Biochemist: The target is a bacterial YCII-related domain-containing protein: MKYFIVEGILKKQEKVDESIMKEHMAYTQKAMDTGLILMSGLKADMSGGIFVIKSESIEKLMEYLSSEPFKVSGIQDYKVIEFSAHYFNQSPSKWFDN

The starting nanobody, numbered sequentially, is: QVQLVESGGGLAQAGGSLRLSCAASGRTSSIDMSAWFRQPPGKEREFVAAGYRDDGNTYYADSVKGRFTISRDNAKNTVYLQMNSLKPEDTAVYYCAASLLSSRWSVAAFLYWGQGTQVTVSS

Here is the predicted structure of the unmutated complex.
């Protein structure tokens, strides 16, 4: 199992079709529910999202991203950084909890 | 179905202040995050400020930090942008935008946008 940081890059700051938004949310929620996404959030400049995900390979991850509704509709591109997971703190929700 | 209407734009002198309002109507209960964007003349639309509905977390573009403040009145379904220490480079059309409760998964895309309000800052 390999681990990645995925950066979403919105091409334009404009209205997104509601049906495409709902498809995107369902697509990413499924990866969260199956335990593939560890955590997600938004870049501070609102230019896209970031999530931490695991996959069997970069090829499998790119296949997943290529079918993602924002990618398919040309709204968002993705950049991928593979990393080795070595040192851990408590769960993400507790770590960000004040 | 959510509609957003901006108001409060206009002319200001450098160093002055303006307060923008964004009134939401329709099915507003699903809105999680509200934001302000702006489009300067001849440039692409850019992020200004955002705030989550329920927890007070706010985010600002570096160019406006310390000068602009986003706030909201949930009873009135209205989001504000207090703009202080205005500069000529703040001249733009300002847009209000809103996103749904689950949009924080990896989405910085907004479903609902207002028509825009012009802000012009003269030297």
């Amino acid at each position: 199992m390999k681990y990645f940081i995925v950066e979403g890059i919105l091409k334009k700051q404009e209205k997104v079709d509601e049906s495409i938004m709902k498809e995107h949310m369902a697509y990413t929620q499924k990866a969260m529910d199956t335990g593939l996404i560890l955590m997600s959030g938004l870049k501070a400049d609102m230019s896209g999202g970031i999530f931490v995900i695991k996959s069997e390979s970069i090829e499998k991850l790119m296949e997943y991203l290529s079918s993602e509704p924002f990618k398919v509709s040309g709204i968002q591109d993705y950049k991928v950084i593979e990393f080795s997971a070595h040192y851990f703190n408590q769960s993400p929700s507790k770590w960000f909890d004040n | 179905q959510v509609q957003l209407v901006e108001s409060g734009g206009g002319l200001a002198q450098a160093g002055g202040s303006l307060r923008l309002s964004c009134a939401a109507s329709g099915r507003t209960s699903s809105i999680d995050m509200s934001a302000w964007f702006r489009q300067p003349p001849g440039k692409e639309r850019e992020f200004v400020a955002a705030g989550y509905r329920d927890d007070g977390n706010t985010y600002y573009a570096d160019s406006v930090k310390g000068r602009f403040t986003i706030s909201r009145d949930n009873a009135k379904n209205t989001v504000y942008l207090q703009m202080n220490s205005l500069k000529p480079e703040d001249t733009a059309v300002y847009y209000c935008a809103a996103s749904l409760l689950s949009s924080r998964w990896s989405v910085a895309a907004f479903l609902y946008w207002g028509q825009g309000t012009q802000v012009t800052v003269s030297s």

Structural biologist: Every structure and effect on binding here is computed, a judgment from how a prediction model rates the interface rather than a measurement.

Biochemist: What does R104K do in the binder's CDR3?

Structural biologist: The prediction is essentially unchanged. Arginine only grazes target S40 and G41, and lysine, also positive, grazes S40. Binder W105 trades target M32 for M25. The starting design remains the running best.

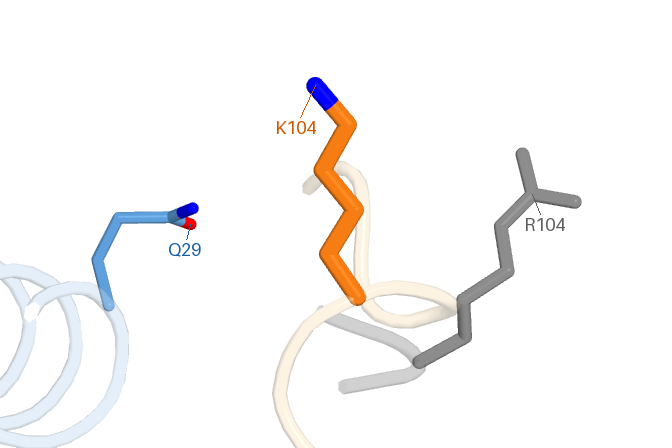
R104K near target Q29, with the old binder laid onto the new pose; old side chains are gray, new ones orange and target residues blue. Only one of the repeated predictions is pictured each time, with dashes for its possible hydrogen bonds; the text goes by what most predictions agree on, which may be fewer bonds.

Biochemist: And F110V, further along that loop?

Structural biologist: The predicted effect is negative. F110 makes a backbone-to-backbone hydrogen bond with target V16, while the valine variant has no reliable pose. Valine has the same backbone groups, so that bond alone doesn't explain it.

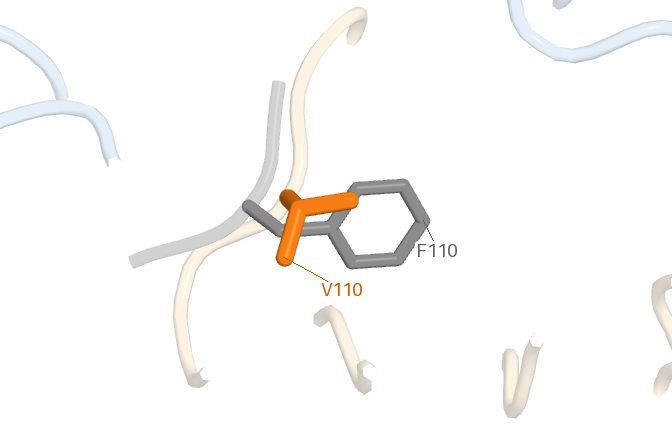
F110V, with no target residue close enough to draw.

Biochemist: What about a charge there, F110D?

Structural biologist: That is a predicted loss too, again without a trustworthy pose. Aspartate, like valine, may lack the bulk to hold the loop against target V16.

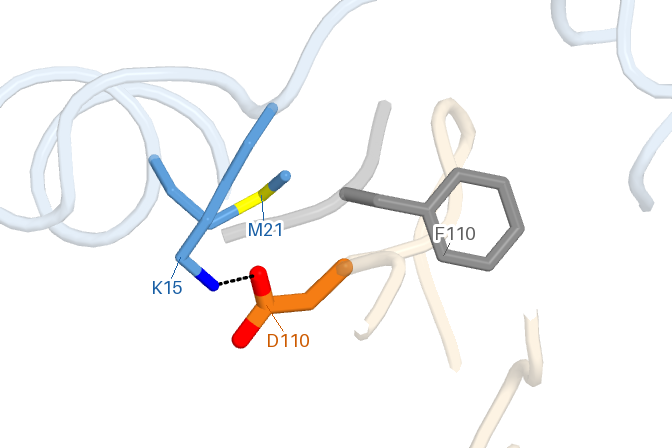
F110D with target K15 and M21.

Biochemist: How does Y52D fare in CDR2?

Structural biologist: It comes out level, so it isn't kept. Tyrosine only brushes target L42, and aspartate makes no lasting contact, suggesting little was at stake. Binder S106 gains a hydrogen bond to target S40, while W105 loses target M32.

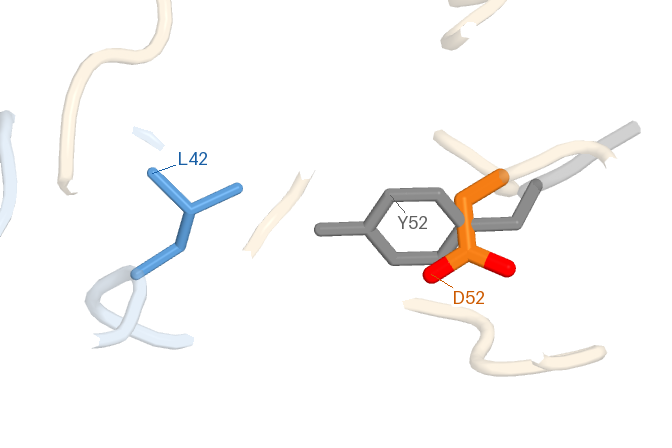
Y52D with target L42.

Biochemist: And Y59W, also in CDR2?

Structural biologist: No real change is predicted. Either aromatic side chain rests against target M46, and the larger ring finds no new partner.

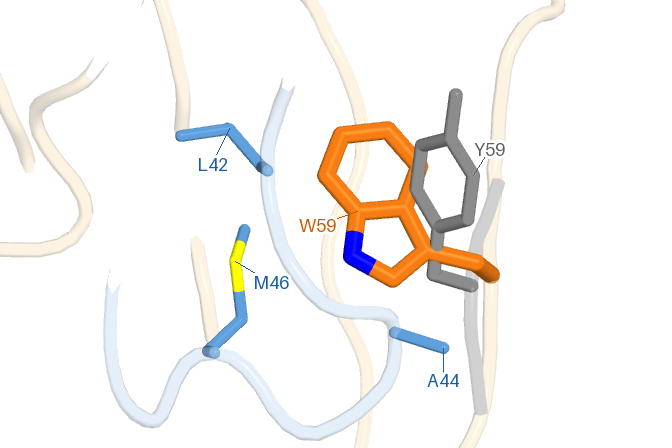
Y59W with target L42, A44 and M46.

Biochemist: Back in CDR3, what does A108T do?

Structural biologist: It is inferior by the score. Alanine's methyl sits against target M46, whereas the threonine design cannot be placed with confidence. A branched, polar side chain may fit this nonpolar spot poorly.

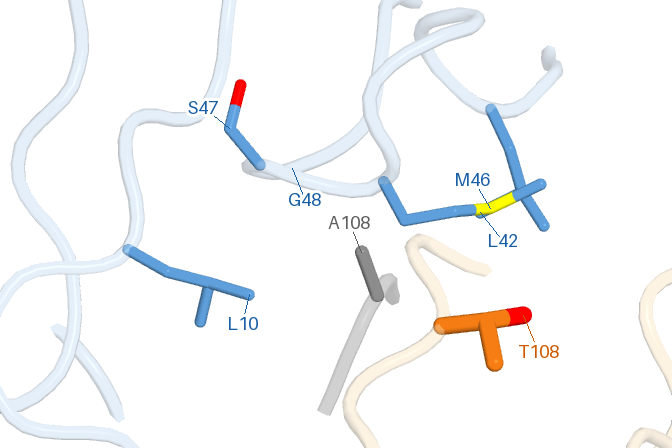
A108T with target L10, L42, M46 and G48.

Biochemist: What about S106T?

Structural biologist: The predicted effect is neutral. Serine lies against target F51; threonine instead skims target H24, T28, S40 and L42. An extra methyl seems too little to engage them.

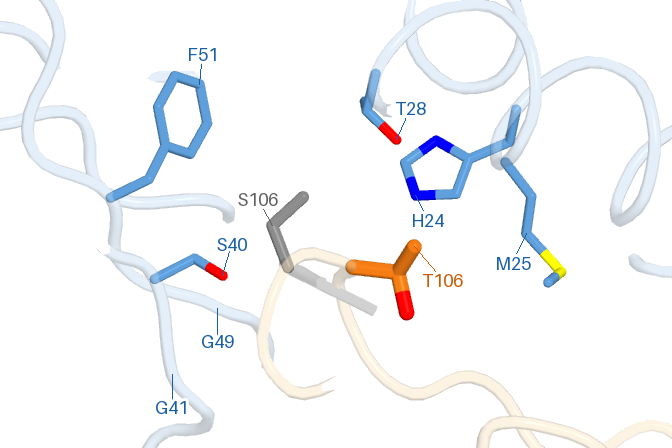
S106T with target H24, T28, S40 and F51.

Biochemist: And A108G?

Structural biologist: It ties with the running best. Packing on target M46 fades to light touches there and at L10, Q13 and L42. New contacts may compensate: binder Q1 hydrogen-bonds to target E18, the R104 backbone bonds to target S40, and W105 meets target T28.

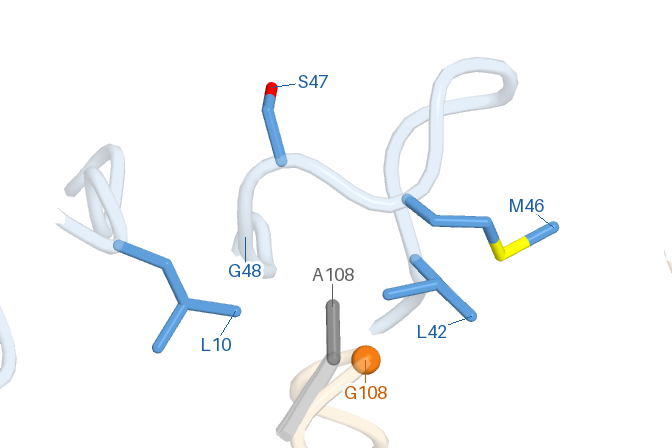
A108G with target L10, L42 and M46.

Biochemist: What does glycine do next door, in V107G?

Structural biologist: Again, little changes by the score. Valine's packing against target M21, H24 and F70 gives way to glancing contacts, and binder F37, W105 and W113 each lose a partner. Perhaps in exchange, the binder's S106 backbone bonds to target H24, and F110 reaches target M46.

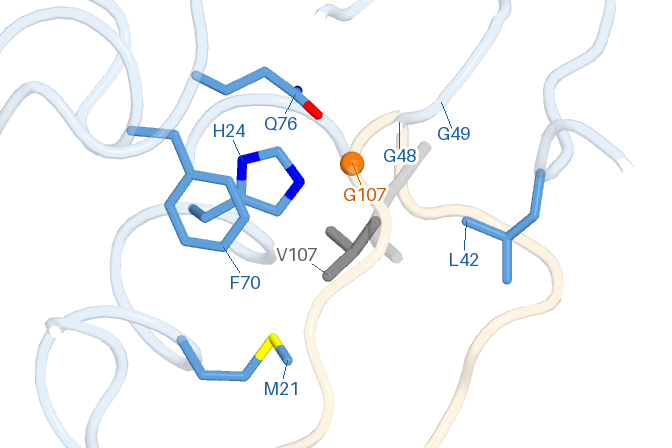
V107G with target M21, H24, L42 and F70.

Biochemist: And F110G?

Structural biologist: That brings a large predicted loss, with no dependable pose. All three replacements remove the ring, so I infer that it supports the loop conformation presenting the backbone to target V16.

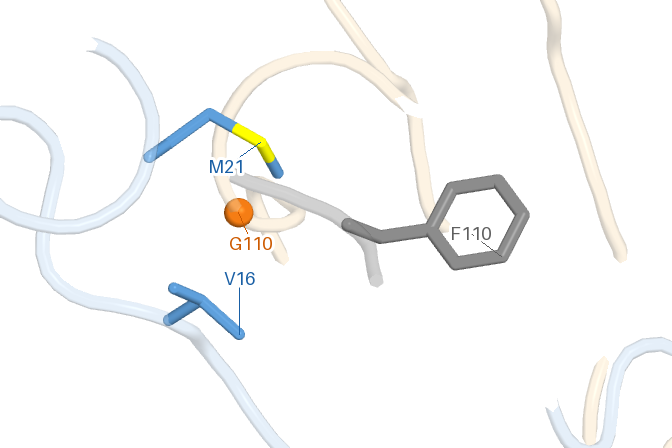
F110G laid onto the earlier design's pose, with target V16 and M21.

Biochemist: How about Y112R in CDR3?

Structural biologist: The predicted effect is negative. Tyrosine only just reaches target E18, and although arginine could pair with that acid, no convincing pose emerges. So faint a contact doesn't account for the loss.

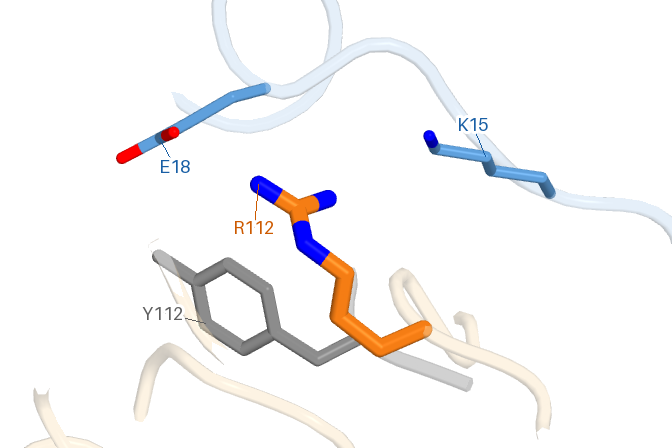
Y112R with target K15 and E18.

Biochemist: What happens with S106Y?

Structural biologist: It gives a predicted gain and becomes the running best. Serine lay against target F51 alone. Tyrosine keeps that, adds target H24, T28, I37, S40 and G49, and hydrogen-bonds to T28. A long ring with a polar tip appears to span a mixed surface that serine and threonine cannot.

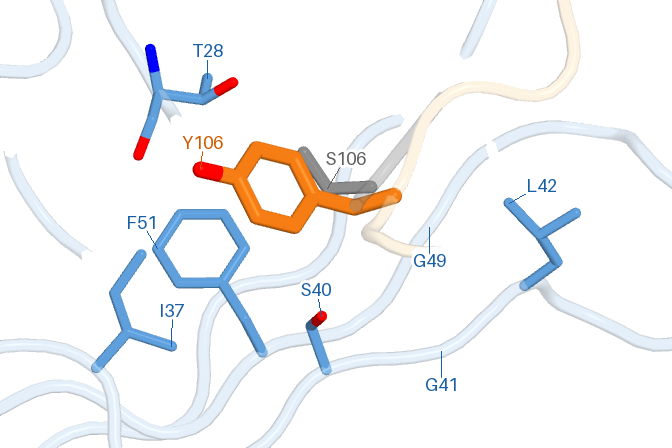
S106Y with target T28, I37, S40, G49 and F51.

Biochemist: On that background, what do R104L and V107L do together?

Structural biologist: The pair is inferior by the score, so both are dropped. Position 104 loses its faint contact with target S40 and L42. L107 lies on target G49 and F51 rather than valine's M21, H24 and F70, and binder A108 leaves target M46. The loop seems to reseat, but neither swap can be singled out.

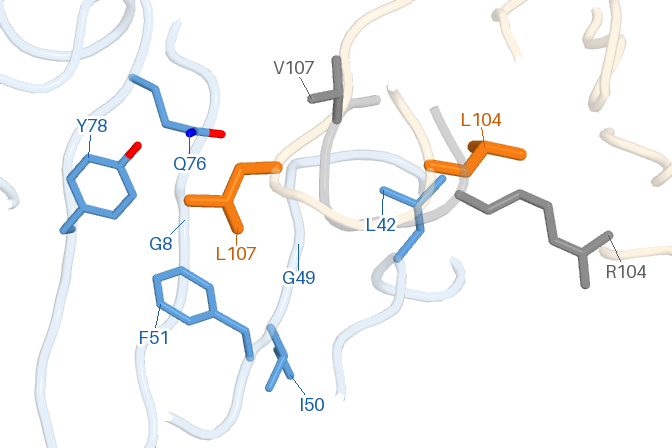
V107L and R104L with target L42, G49 and F51.

Biochemist: And L111P in CDR3?

Structural biologist: The predicted effect is positive, making this the running best. Leucine lay against target E18 and M21. Proline keeps only M21, but binder Y112 now hydrogen-bonds to target E18. Proline's restricted backbone may help orient its neighbor.

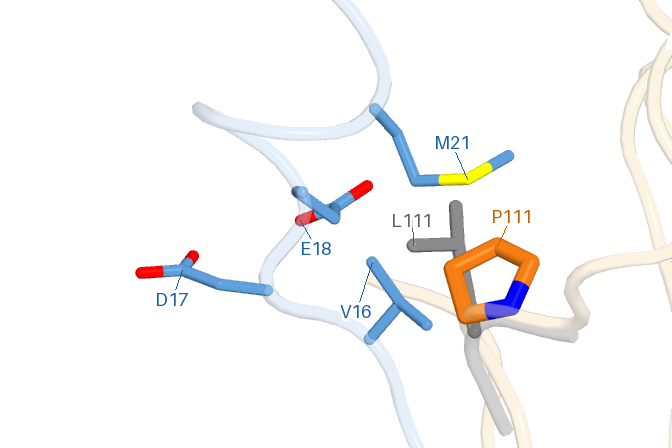
L111P with target E18 and M21.

Biochemist: What does M33D do in CDR1?

Structural biologist: It is far inferior by the score. Methionine nestles against target M46, and the aspartate design has no credible pose. Burying a charge against that greasy side chain is probably costly.

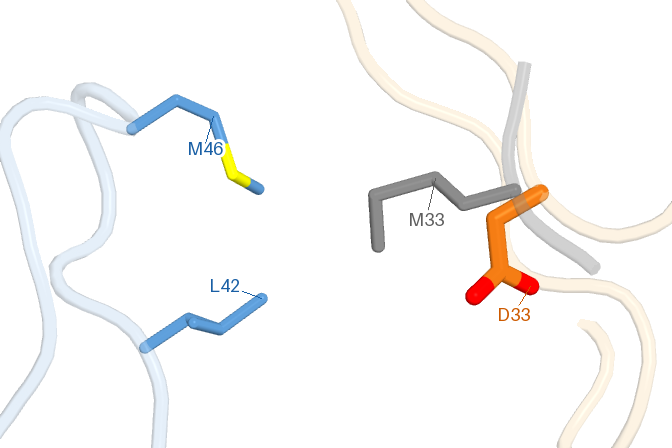
M33D laid onto the earlier design's pose, with target L42 and M46.

Biochemist: What about S99N with P111L, both in CDR3?

Structural biologist: They yield a predicted gain, and the running best takes both. Serine had no stable contact, while N99 grazes target M21. The restored leucine adds target V16 and E18 to proline's M21, and its backbone bonds to target K15. Binder Y112 loses its bond to target E18, but A50 gains target M46, and Y52 gains L42 and M46.

Only N99 separates this from the S106Y design, which it also outranks, so asparagine seems to help. Its own contact is too slight to explain that.

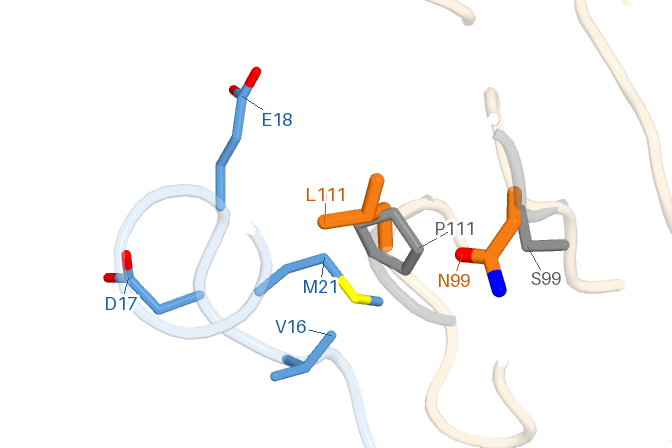
P111L and S99N with target V16, E18 and M21.

Biochemist: How do A50H in CDR2 and A108K in CDR3 fare together?

Structural biologist: The predicted effect is strongly negative. Both alanines touch target M46, with A108 also against L42 and G48, and the variant finds no reliable pose. Larger polar side chains could crowd this patch, though the design can't say which matters.

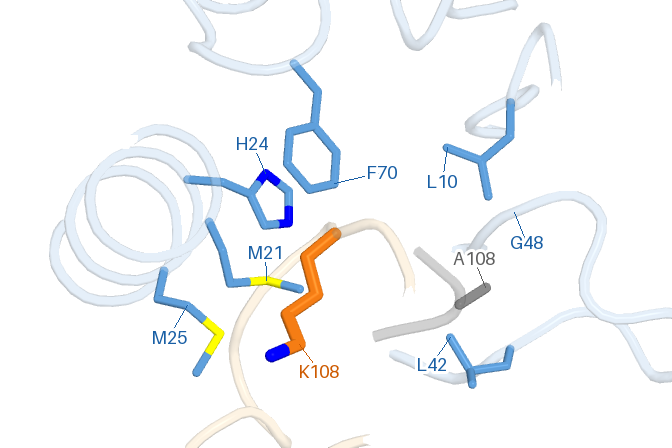
A108K laid onto the earlier design's pose, with target L10, L42, G48 and F70.

Biochemist: And A108S alone?

Structural biologist: A large predicted loss follows. Serine keeps target G48 and hydrogen-bonds to Q76, but gives up L42 and M46. Binder A50 and Y52 lose their hold on that patch too. Since threonine also lost ground while glycine was tolerated, the site seems to want something tiny without a polar group.

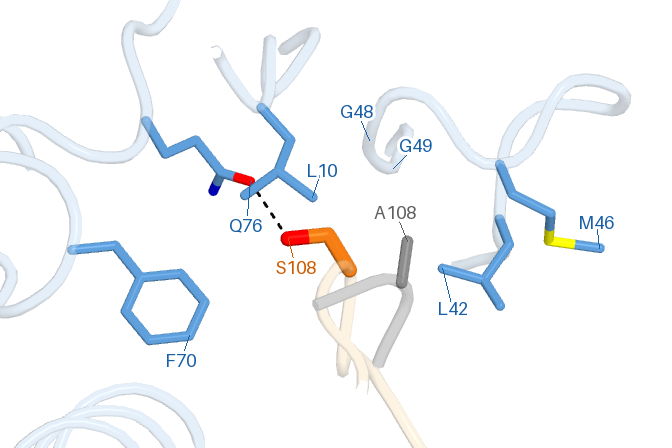
A108S with target L42, M46, G48 and Q76.

Biochemist: What about S103T with R104Q in CDR3?

Structural biologist: The prediction holds steady, so neither is kept. Position 103 loses a fleeting touch on target M25. R104's salt bridge to target D33 gives way to glutamine hydrogen-bonding and packing with target Q29, which binder W105 leaves. It looks like an even exchange of polar contacts.

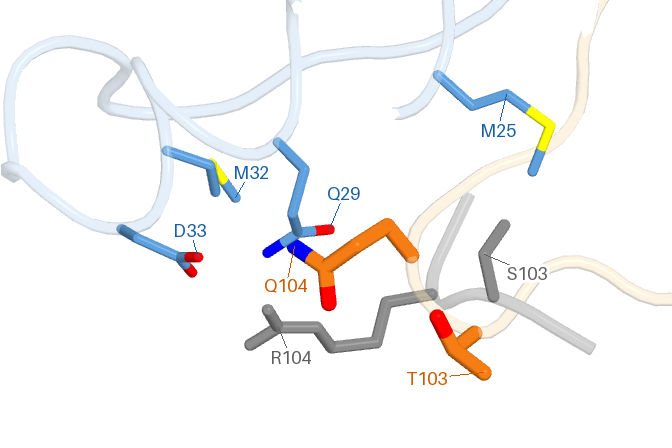
R104Q and S103T with target M25, Q29 and D33.

Biochemist: Which design is best overall?

Structural biologist: The one carrying S99N and S106Y, with leucine back at 111. It is far superior to the start by the score, with a moderately confident predicted interface: QVQLVESGGGLAQAGGSLRLSCAASGRTSSIDMSAWFRQPPGKEREFVAAGYRDDGNTYYADSVKGRFTISRDNAKNTVYLQMNSLKPEDTAVYYCAANLLSSRWYVAAFLYWGQGTQVTVSS

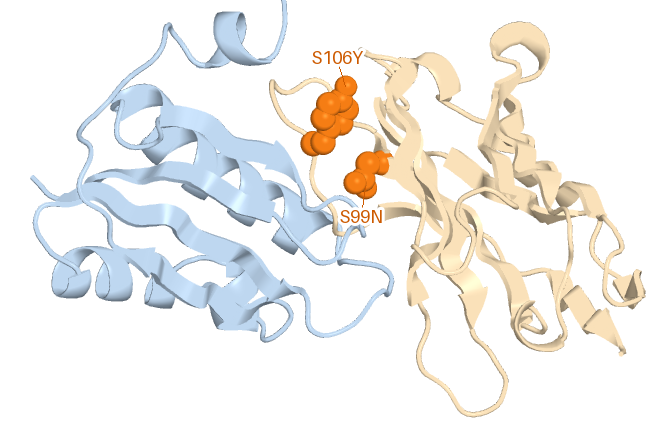
The final complex, target pale blue and binder pale orange, with side chains that differ from the start as orange spheres.

Biochemist: What does this target want from a binder?

Structural biologist: The predictions favor nonpolar cover for target L42 and M46, supplied by binder M33, F47, A50, Y52 and A108. Alanine suits 108, and tyrosine suits 106, although in the final model it packs only on target L42, so its earlier hydrogen bond may be dispensable. Asparagine is favored at 99.

Binder W105 and V107 cover the target's helical face from M21 to M32, though 107 tolerated glycine. Binder F110 and L111 make backbone bonds to target V16 and K15, while framework F37, R45 and W113 meet target Q13. Position 104 accepts several long polar side chains.

The predictions argue against aspartate at 33, hydroxyl groups at 108, bulky polar residues at 50 and 108 together, leucines at 104 and 107 together, arginine at 112, and removing the ring at 110.